# Nanobody variants against Salmonella gallinarum RuvC

The starting design was a 123-residue nanobody modelled against a largely helical face of Salmonella gallinarum RuvC, the crossover junction endodeoxyribonuclease that cuts Holliday junctions. All structures and binding effects described here were computed, not measured.

Target sequence: MSIILGIDPGSRITGYGVIRQVGRQLTYLGSGCIRTKVDDLPSRLKLIYAGVTEIITQFQPDYFAIEQVFMAKNADSALKLGQARGVAIVAAVNQELPVFEYAARQVKQTVVGIGSAEKSQVQHMVRTLLKLPANPQADAADALAIAITHCHVSQNAMQMSESRLNLARGRLR

Starting nanobody: DVQLVESGGGLVQPGGSLRLSCAASGFTSSIIRMSWFRQAPGKEREFIGAIYIILGNTYYADSEKGRFTISRDNSKNTLYLQMNSLRPEDTAVYYCAATPVNSPQRRNPSYYWGQGTLVTVSS

Structure prediction before any mutation:
């Protein structure tokens, strides 16, 4: 049993999603956004750090999952995203959380079944998989999708280990 | 220096209402949570509830019966506890507490504590 925090970083809006995994069962615990309402980037980064720390305090996660950086076309936006992402990671590391990274294509493939899925498809599938009454906000949905991806990756690794143990014990095939 | 100063305590009749305030000052790092506790004579300190500063949500101890409401004024950096339908068993010293961002949050969270304010509910 574990609690997974997923983070979708952004300098103005950082999405978060928190789920509990018990075996194959996924339970929604919470989601939302950290909205930075100040204009200067250093103050926005300070708010992201404090906001991620609040989420860790509230939900007490066991694992932190975040999307890998994709090469952006706009250098200024890429730098600001990298800074927001770095601050979120430092908040997790300062609370001694293991940090896991997932590619955007991997997240979409896991949640929707298509590596090129549209954001609306991700939102719909997150709602369905977690049995939510409505679609979550887009950034929160992306963060939940990252958390779901971690759960599926860890479950697949556990199943493979059990299969290898059964073969090693000479069980009938 | 970090200070939390409670105010608004006093003597109130059963069934009355009282609003406590807690002013926070001197913090060099962000505060991520502010909380209310109370301690009746001869009893352990009891959690009442808390508010998260950036997320904005509140939560209350399971034992809380809905007579108390926590709120915060962002512009004044002030935490409030609205207490309604007060009973003699609500007589206690009420404490404000703050959790800074730079403390451990997972095992043994650190609190900064106020001095407390006495609330007496008596005829």
């Amino acid at each position: 049993m574990s609690i997974i925090l997923g983070i979708d970083p952004g300098s103005r809006i950082t999405g978060y999603g928190v789920i509990r995994q018990v075996g194959r069962q996924l339970t929604y615990l919470g989601s939302g956004c950290i909205r930075t309402k100040v204009d200067d980037l250093p103050s926005r980064l300070k708010l992201i750090y404090a906001g991620v720390t609040e989420i860790i305090t509230q939900f007490q996660p066991d694992y932190f999952a975040i999307e890998q950086v994709f090469m952006a076309k706009n250098a200024d936006s890429a730098l600001k995203l990298g800074q927001a992402r770095g601050v979120a990671i430092v908040a997790a590391v300062n609370q001694e959380l293991p940090v896991f990274e997932y590619a955007a294509r991997q997240v979409k493939q896991t949640v929707v079944g298509i590596g090129s899925a549209e954001k609306s498809q991700v939102q719909h599938m997150v709602r369905t998989l977690l049995k939510l009454p409505a679609n979550p906000q887009a950034d929160a949905a992306d963060a939940l999708a990252i958390a779901i991806t971690h759960c599926h990756v860890s479950q697949n690794a556990m199943q493979m280990s059990e299969s290898r143990l059964n073969l090693a014990r000479g069980r009938l095939r | 220096d970090v200070q939390l100063v409670e105010s608004g305590g006093g003597l109130v009749q059963p069934g009355g209402s009282l609003r406590l305030s807690c002013a926070a000052s001197g913090f060099t790092s962000s505060i991520i949570r502010m909380s209310w506790f109370r301690q009746a004579p001869g009893k352990e300190r009891e959690f009442i509830g808390a508010i998260y500063i950036i997320l904005g949500n509140t939560y209350y101890a399971d034992s809380e019966k809905g007579r108390f409401t926590i709120s915060r004024d962002n512009s004044k950096n002030t935490l409030y506890l609205q207490m309604n339908s007060l009973r003699p068993e609500d007589t206690a010293v009420y404490y404000c507490a703050a959790t800074p961002v730079n403390s451990p949050q997972r095992r043994n969270p650190s609190y900064y504590w106020g001095q407390g304010t006495l609330v007496t509910v008596s005829s």

Numbering runs sequentially along each chain rather than following an antibody scheme. The nanobody's Ile32 (CDR1), Tyr52, Ile54 and Leu55 (CDR2) and Val101 (CDR3) lay along the target helix that includes Lys46 to Gln58, with the CDR2 backbone hydrogen-bonded to target Glu54. Further along CDR3, Ser103, Gln105 and Arg106 met a neighbouring patch around target Gln95.

## Ile53→Arg, Leu55→Thr, Pro104→Thr and Gln105→Ser

The first design combined Ile53→Arg and Leu55→Thr in CDR2 with Pro104→Thr and Gln105→Ser in CDR3, and was predicted to be deleterious. The nanobody shifted. Thr55 added a hydrogen bond to target Glu54 but lost leucine's contact with target Tyr16, while Ser105 kept none of glutamine's interactions. No single mutation could be blamed, and the starting sequence remained the working design.

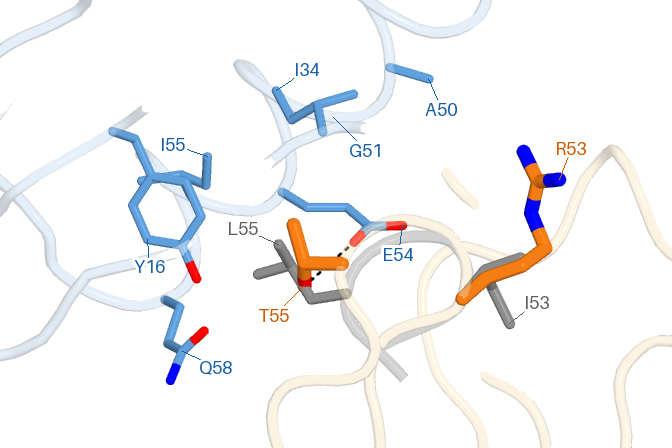
Leu55→Thr and Ile53→Arg near target Tyr16, Glu54 and Ile55, with old side chains in gray, new ones in orange and target residues in blue. The close-ups each come from a single predicted structure, whose polar contacts are dashed; the text counts only contacts that most of the models share.

## Gln105→Arg

Gln105→Arg in CDR3 was predicted to be beneficial. Arginine gave up glutamine's contacts with target Thr53 and Thr57, lay against Ile56, Gln60, Gln95 and Leu97, and added hydrogen bonds to the target backbone at Pro61 and Gln95. The nanobody's Arg106 meanwhile released target Pro61 and Leu97. A long side chain tipped with hydrogen-bond donors probably suited this mix of nonpolar surface and backbone carbonyls. The mutation was carried forward.

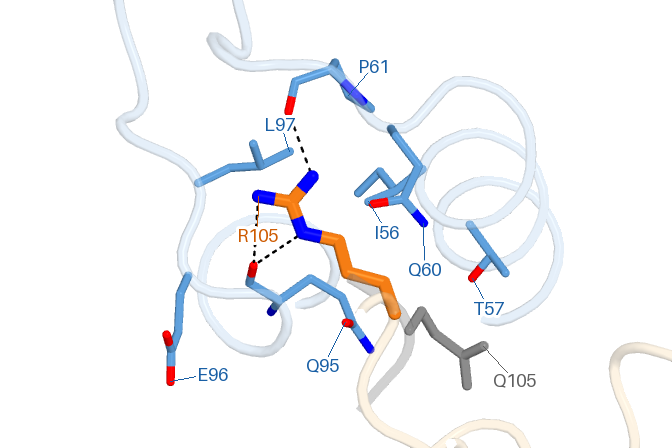
Gln105→Arg among target Ile56, Gln60, Pro61, Gln95 and Leu97.

## Pro104→Ala

The prediction for Pro104→Ala in CDR3 was deleterious. Proline had only grazed target Gln95, and alanine only grazed target Thr57, but the nanobody moved: Ile32 traded target Ala50 for Thr57, and Leu55 traded target Tyr16 for Ile34 and Gly51. Proline's ring may have helped shape this version of the loop, and the working design kept it.

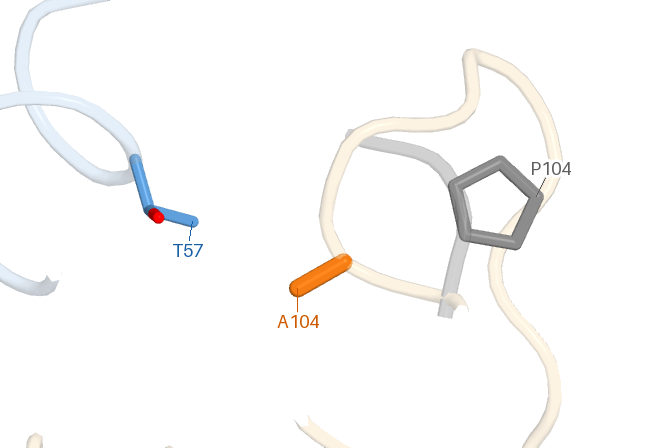
Pro104→Ala beside target Thr57, with the old nanobody laid onto the new pose.

## Arg105→Phe

Arg105→Phe was predicted to be deleterious and was not kept. The ring covered the same target residues as arginine, Ile56, Gln60, Gln95 and Leu97, but only the hydrogen bond from its backbone to target Gln95 survived. Although the nanobody's Arg106 regained its bond to target Pro61, nonpolar coverage at position 105 was apparently not enough.

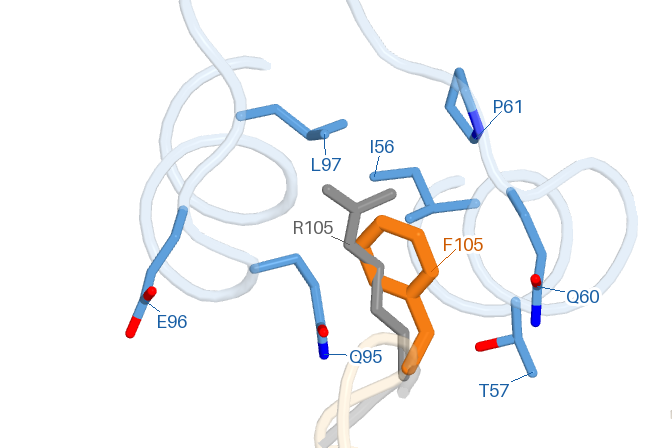
Arg105→Phe with target Ile56, Gln60, Gln95 and Leu97.

## Ser29→Trp, Tyr52→Arg, Val101→Asn and Arg105→Thr

Together, Ser29→Trp, Tyr52→Arg, Val101→Asn and Arg105→Thr were predicted to be strongly deleterious. They altered contacts in all three CDRs, including Ser29's hydrogen bond to target Lys46 and Val101's fit against target Tyr49, Ala50 and Thr53. The variant could not be placed reliably, so the damage could not be traced to one mutation. All four were dropped.

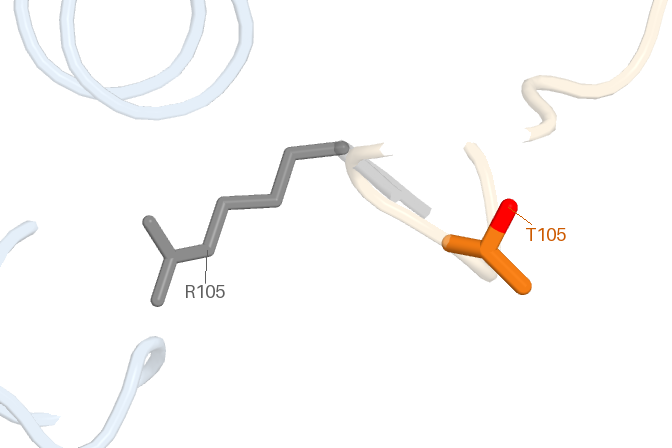
Arg105→Thr with the old nanobody overlaid on the new pose and no target residue near enough to draw.

## Arg33→His

In CDR1, Arg33→His had a deleterious predicted effect. Arginine had merely brushed target Thr57, and histidine made no lasting contact. The larger changes were in CDR3, where Arg105 gained a salt bridge to target Glu96 but ceded target Ile56 to Arg106, and Ser103 lost its bond to target Gln95. The cost may therefore have been indirect. Arg33 stayed.

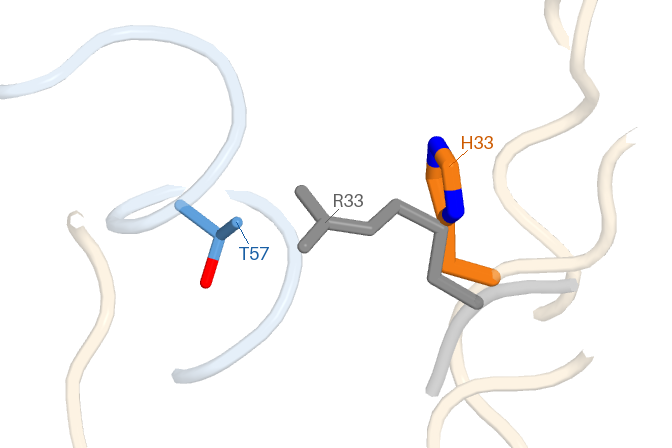
Arg33→His next to target Thr57.

## Leu55→Asn

Leu55→Asn in CDR2 was predicted to be strongly deleterious. Leucine had rested against target Tyr16, Glu54 and Ile55, whereas the asparagine variant had no dependable placement. Asparagine is similar in size but polar, which suggests that this patch favored leucine's hydrocarbon surface. Leucine was retained.

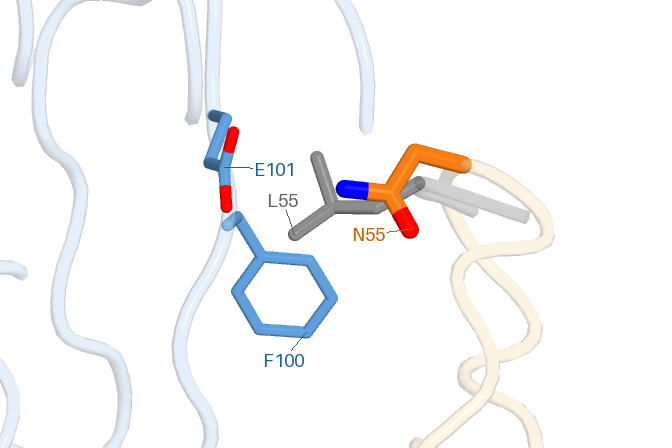
Leu55→Asn with target Phe100 and Glu101, the old nanobody superimposed on the new pose.

## Ser103→Glu

A strongly deleterious effect was predicted for Ser103→Glu in CDR3. Serine's backbone had hydrogen-bonded to target Gln95, which glutamate scarcely reached. Farther away, Ile32 lost target Ala50, and Leu55 no longer leaned on target Tyr16 or Glu54. A larger, negatively charged residue may have been hard to accommodate in this loop, and it was not adopted.

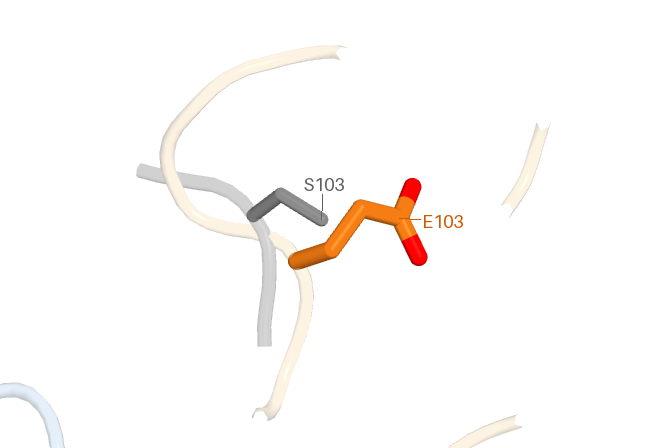
Ser103→Glu, with no target residue close enough to show.

## Arg105→Thr

On its own, Arg105→Thr was predicted to be deleterious. Threonine touched target Thr57 and still hydrogen-bonded to target Gln95, but lost Ile56, Gln60, Pro61 and Leu97. It seemed too short to span the patch, and the working design was unchanged.

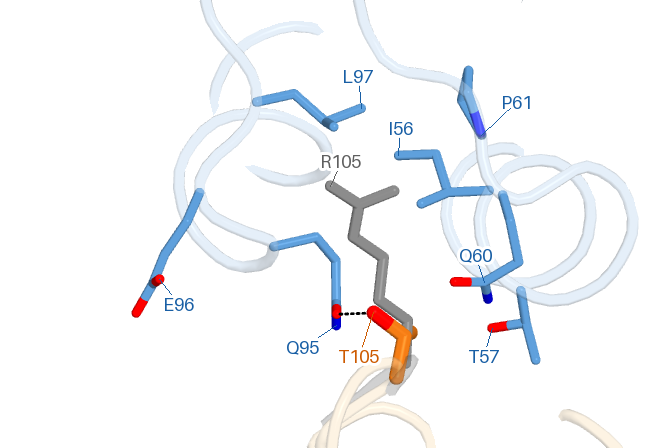
Arg105→Thr with target Ile56, Thr57, Gln60 and Gln95.

## Ile32→Lys, Tyr52→Glu, Ile53→Arg and Leu55→Tyr

The design carrying Ile32→Lys, Tyr52→Glu, Ile53→Arg and Leu55→Tyr was predicted to be strongly deleterious and was set aside. All four original residues had contacted the target helix at Glu54. Three new charges and a bulkier ring plausibly disrupted that fit, but the modelled placement was too uncertain to show how.

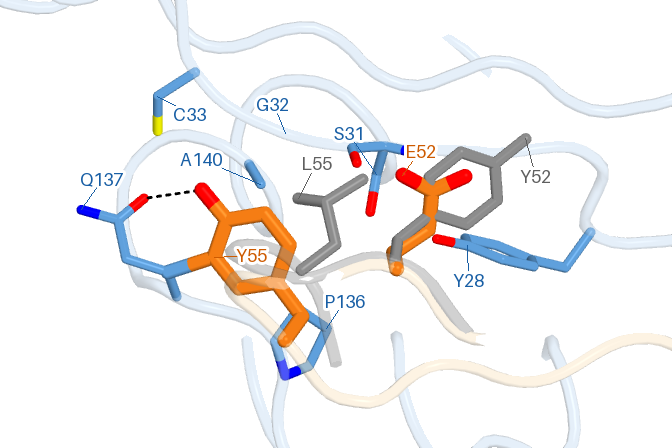
Leu55→Tyr and Tyr52→Glu with target Tyr28, Cys33 and Gln137, the old nanobody laid onto the new pose.

## Arg105→Ser

Arg105→Ser came out as deleterious in the prediction. Serine held none of arginine's contacts around target Gln60 and Gln95, presumably for lack of reach, and Ser103 also lost its bond to target Gln95. New contacts from CDR1 to target Lys46 and Thr57 did not compensate, so arginine stayed.

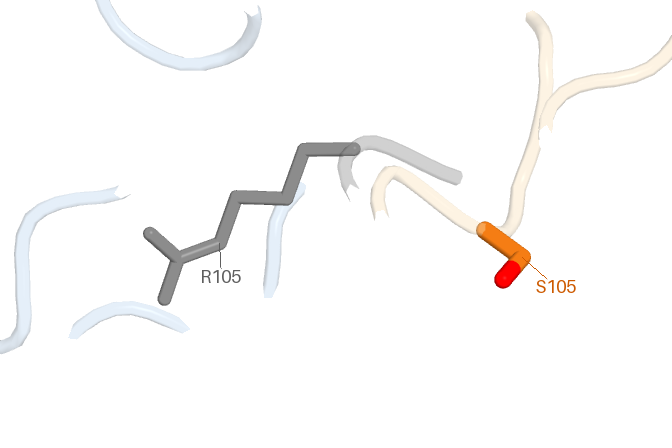
Arg105→Ser with the old nanobody overlaid on the new pose and no target residue within drawing range.

## Arg107→Gly

Arg107→Gly in CDR3 was predicted to be beneficial. Neither residue touched the target consistently, so the contacts did not explain the gain. Glycine may have allowed a more comfortable loop conformation. It joined Arg105 in the working design.

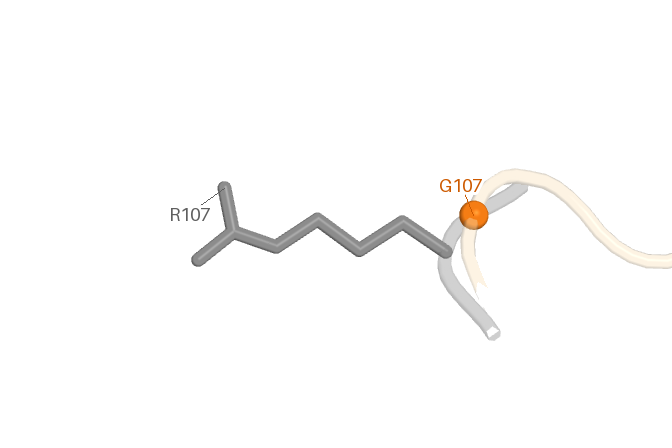
Arg107→Gly, with no target residue near enough to draw.

## Leu55→Val

For Leu55→Val, the predicted effect was strongly deleterious. Valine kept leucine's target partners and added Gly51, so local contacts offered no clear explanation. Elsewhere, alongside some gains, Ser29, Ile32 and Val101 lost target Lys46, Ala50 and Tyr49, respectively. The shorter, β-branched side chain may have seated the loops less well, implying that shape mattered as well as hydrophobicity. Leucine was kept.

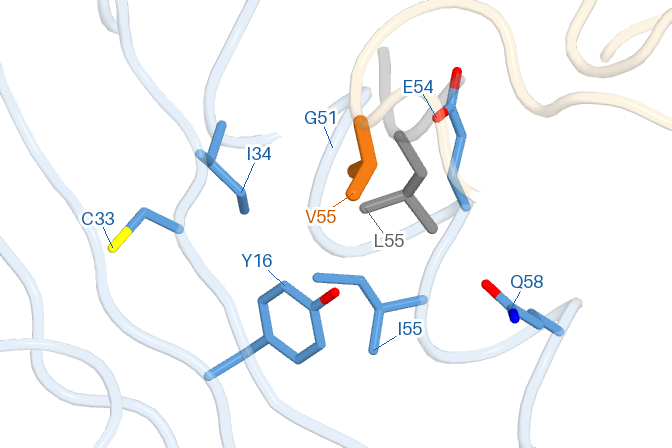
Leu55→Val against target Tyr16, Gly51, Glu54 and Ile55.

## Pro104→Ala with Gly107 present

Made in the working design that now carried Gly107, Pro104→Ala was predicted to be strongly deleterious. Alanine's backbone gained a hydrogen bond to target Gln95, but Ser103 lost its own. In CDR2, Tyr52 parted from target Thr57 and Asn57 from target Gln58. The new bond thus looked like an exchange rather than an addition, and proline remained.

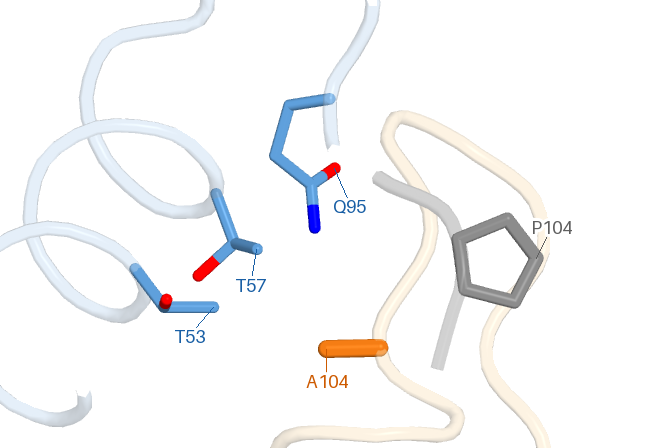
Pro104→Ala near target Thr53, Thr57 and Gln95.

## Arg105→Asn

Arg105→Asn was predicted to be deleterious. Asparagine preserved contact with target Ile56 and Gln95 and hydrogen-bonded to target Gln60, but reached neither Leu97 nor the Pro61 backbone. Polarity without arginine's length or charge appeared insufficient, and the mutation was dropped.

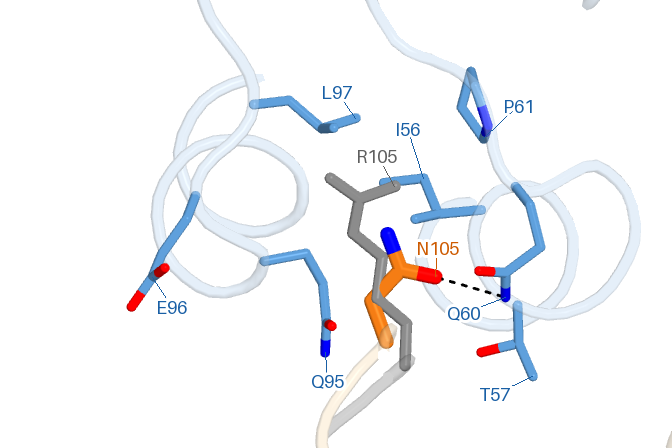
Arg105→Asn with target Ile56, Gln60, Pro61 and Gln95.

## Arg33→Gln, Tyr52→Gly, Ile53→Val and Pro104→Ala

The combination of Arg33→Gln, Tyr52→Gly, Ile53→Val and Pro104→Ala was predicted to be beneficial, and all four entered the working design. Gln33 remained at the edge of target Thr57, Val53 kept the backbone bond to target Glu54, and Gly52 gave up nearly all of tyrosine's contact with the helix. Ala104 replaced Ser103 in bonding to target Gln95.

Elsewhere, Ile32 gained target Thr53, Leu55 gained target Ile34, and Asn57 bonded to target Tyr16, while hydrogen bonds from Ser29 to target Lys46 and from Arg105 to target Gln60 disappeared. Removing the tyrosine ring might have let CDR2 settle differently, but no mutation could be credited individually. Pro104→Ala had twice been unfavorable alone, so its cost was either outweighed or altered by its companions.

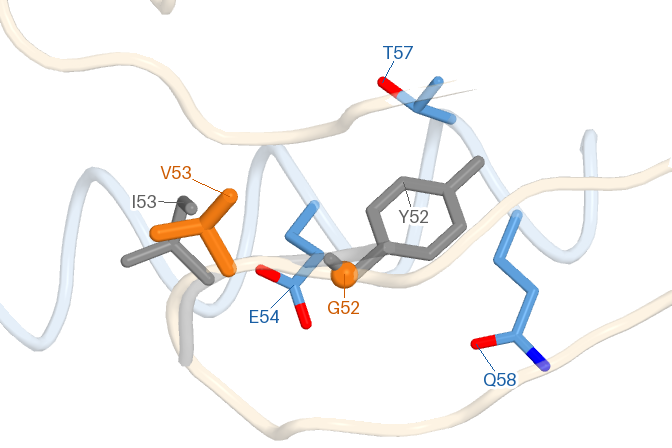
Tyr52→Gly and Ile53→Val beside target Glu54, Thr57 and Gln58.

## Thr99→Ile

Thr99→Ile, near the start of CDR3, was predicted to be slightly beneficial and was kept. Threonine had made no stable contact, and isoleucine just reached target Thr57. A little extra nonpolar surface may have helped, although so faint a contact was weak evidence.

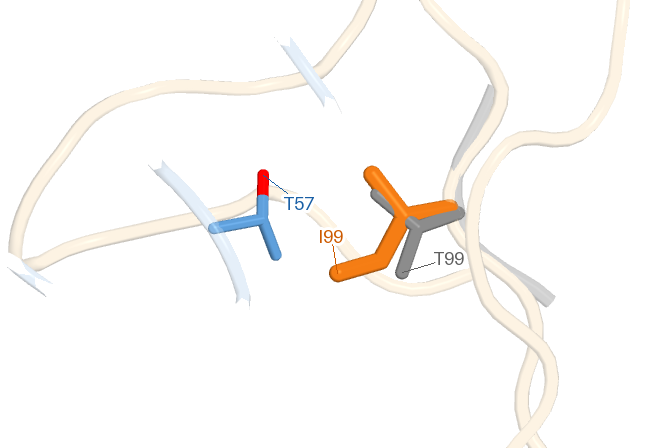
Thr99→Ile near target Thr57.

## Arg33→Gln, Tyr52→Gly, Ile53→Val, Thr99→Ile, Pro104→Ala, Gln105→Arg and Arg107→Gly together

These seven mutations gave the best design overall, predicted to be far better than the start and modelled with a confident interface.

Final nanobody: DVQLVESGGGLVQPGGSLRLSCAASGFTSSIIQMSWFRQAPGKEREFIGAIGVILGNTYYADSEKGRFTISRDNSKNTLYLQMNSLRPEDTAVYYCAAIPVNSARRGNPSYYWGQGTLVTVSS

In this model, Arg105 was no longer among the main contacts. Arg106 instead lay against target Ile56 and Leu97 and hydrogen-bonded to the target backbone at Pro61, Gln95 and Glu96.

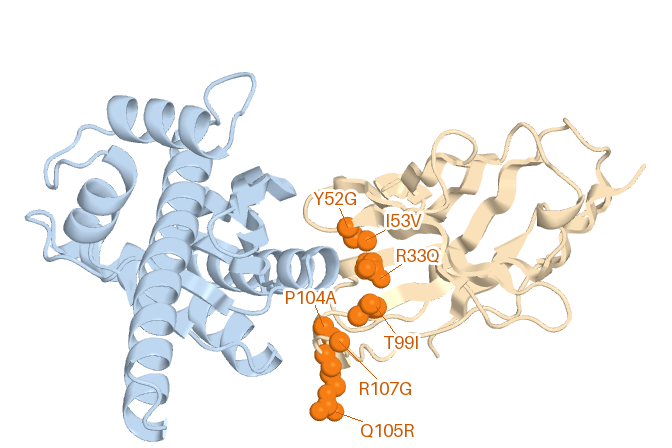
The whole final complex, with the target in pale blue, the nanobody in pale orange and side chains that differ from the start as orange spheres.

## What RuvC wants from a binder

The predictions favored aliphatic side chains at nanobody positions 32, 54, 55 and 101, covering the target helix from Leu47 to Ile55 and the adjacent Tyr16 and Ile34. Leucine was preferred at 55, while the case for the other three rested mainly on their contacts. Backbone hydrogen bonds ran from positions 53 to 55 to target Glu54, from Ala104 to target Gln95, and from Gly107 to target Gln60. The nanobody's Asn57 supplied polar bonds to target Tyr16 and Gln58, and its Tyr59 rested on that same glutamine.

For the target patch around Pro61, Gln95 and Leu97, the models favored a CDR3 arginine, probably for its reach and its hydrogen bonds to the backbone. Arginine outperformed every alternative tried at 105, although Arg106 filled that role in the final complex.

The predictions argued against shorter or aromatic residues at 105, asparagine or valine at 55, glutamate at 103, histidine at 33, and the combination that put several new charges against the helix. Alanine at 104 was favored only alongside other mutations.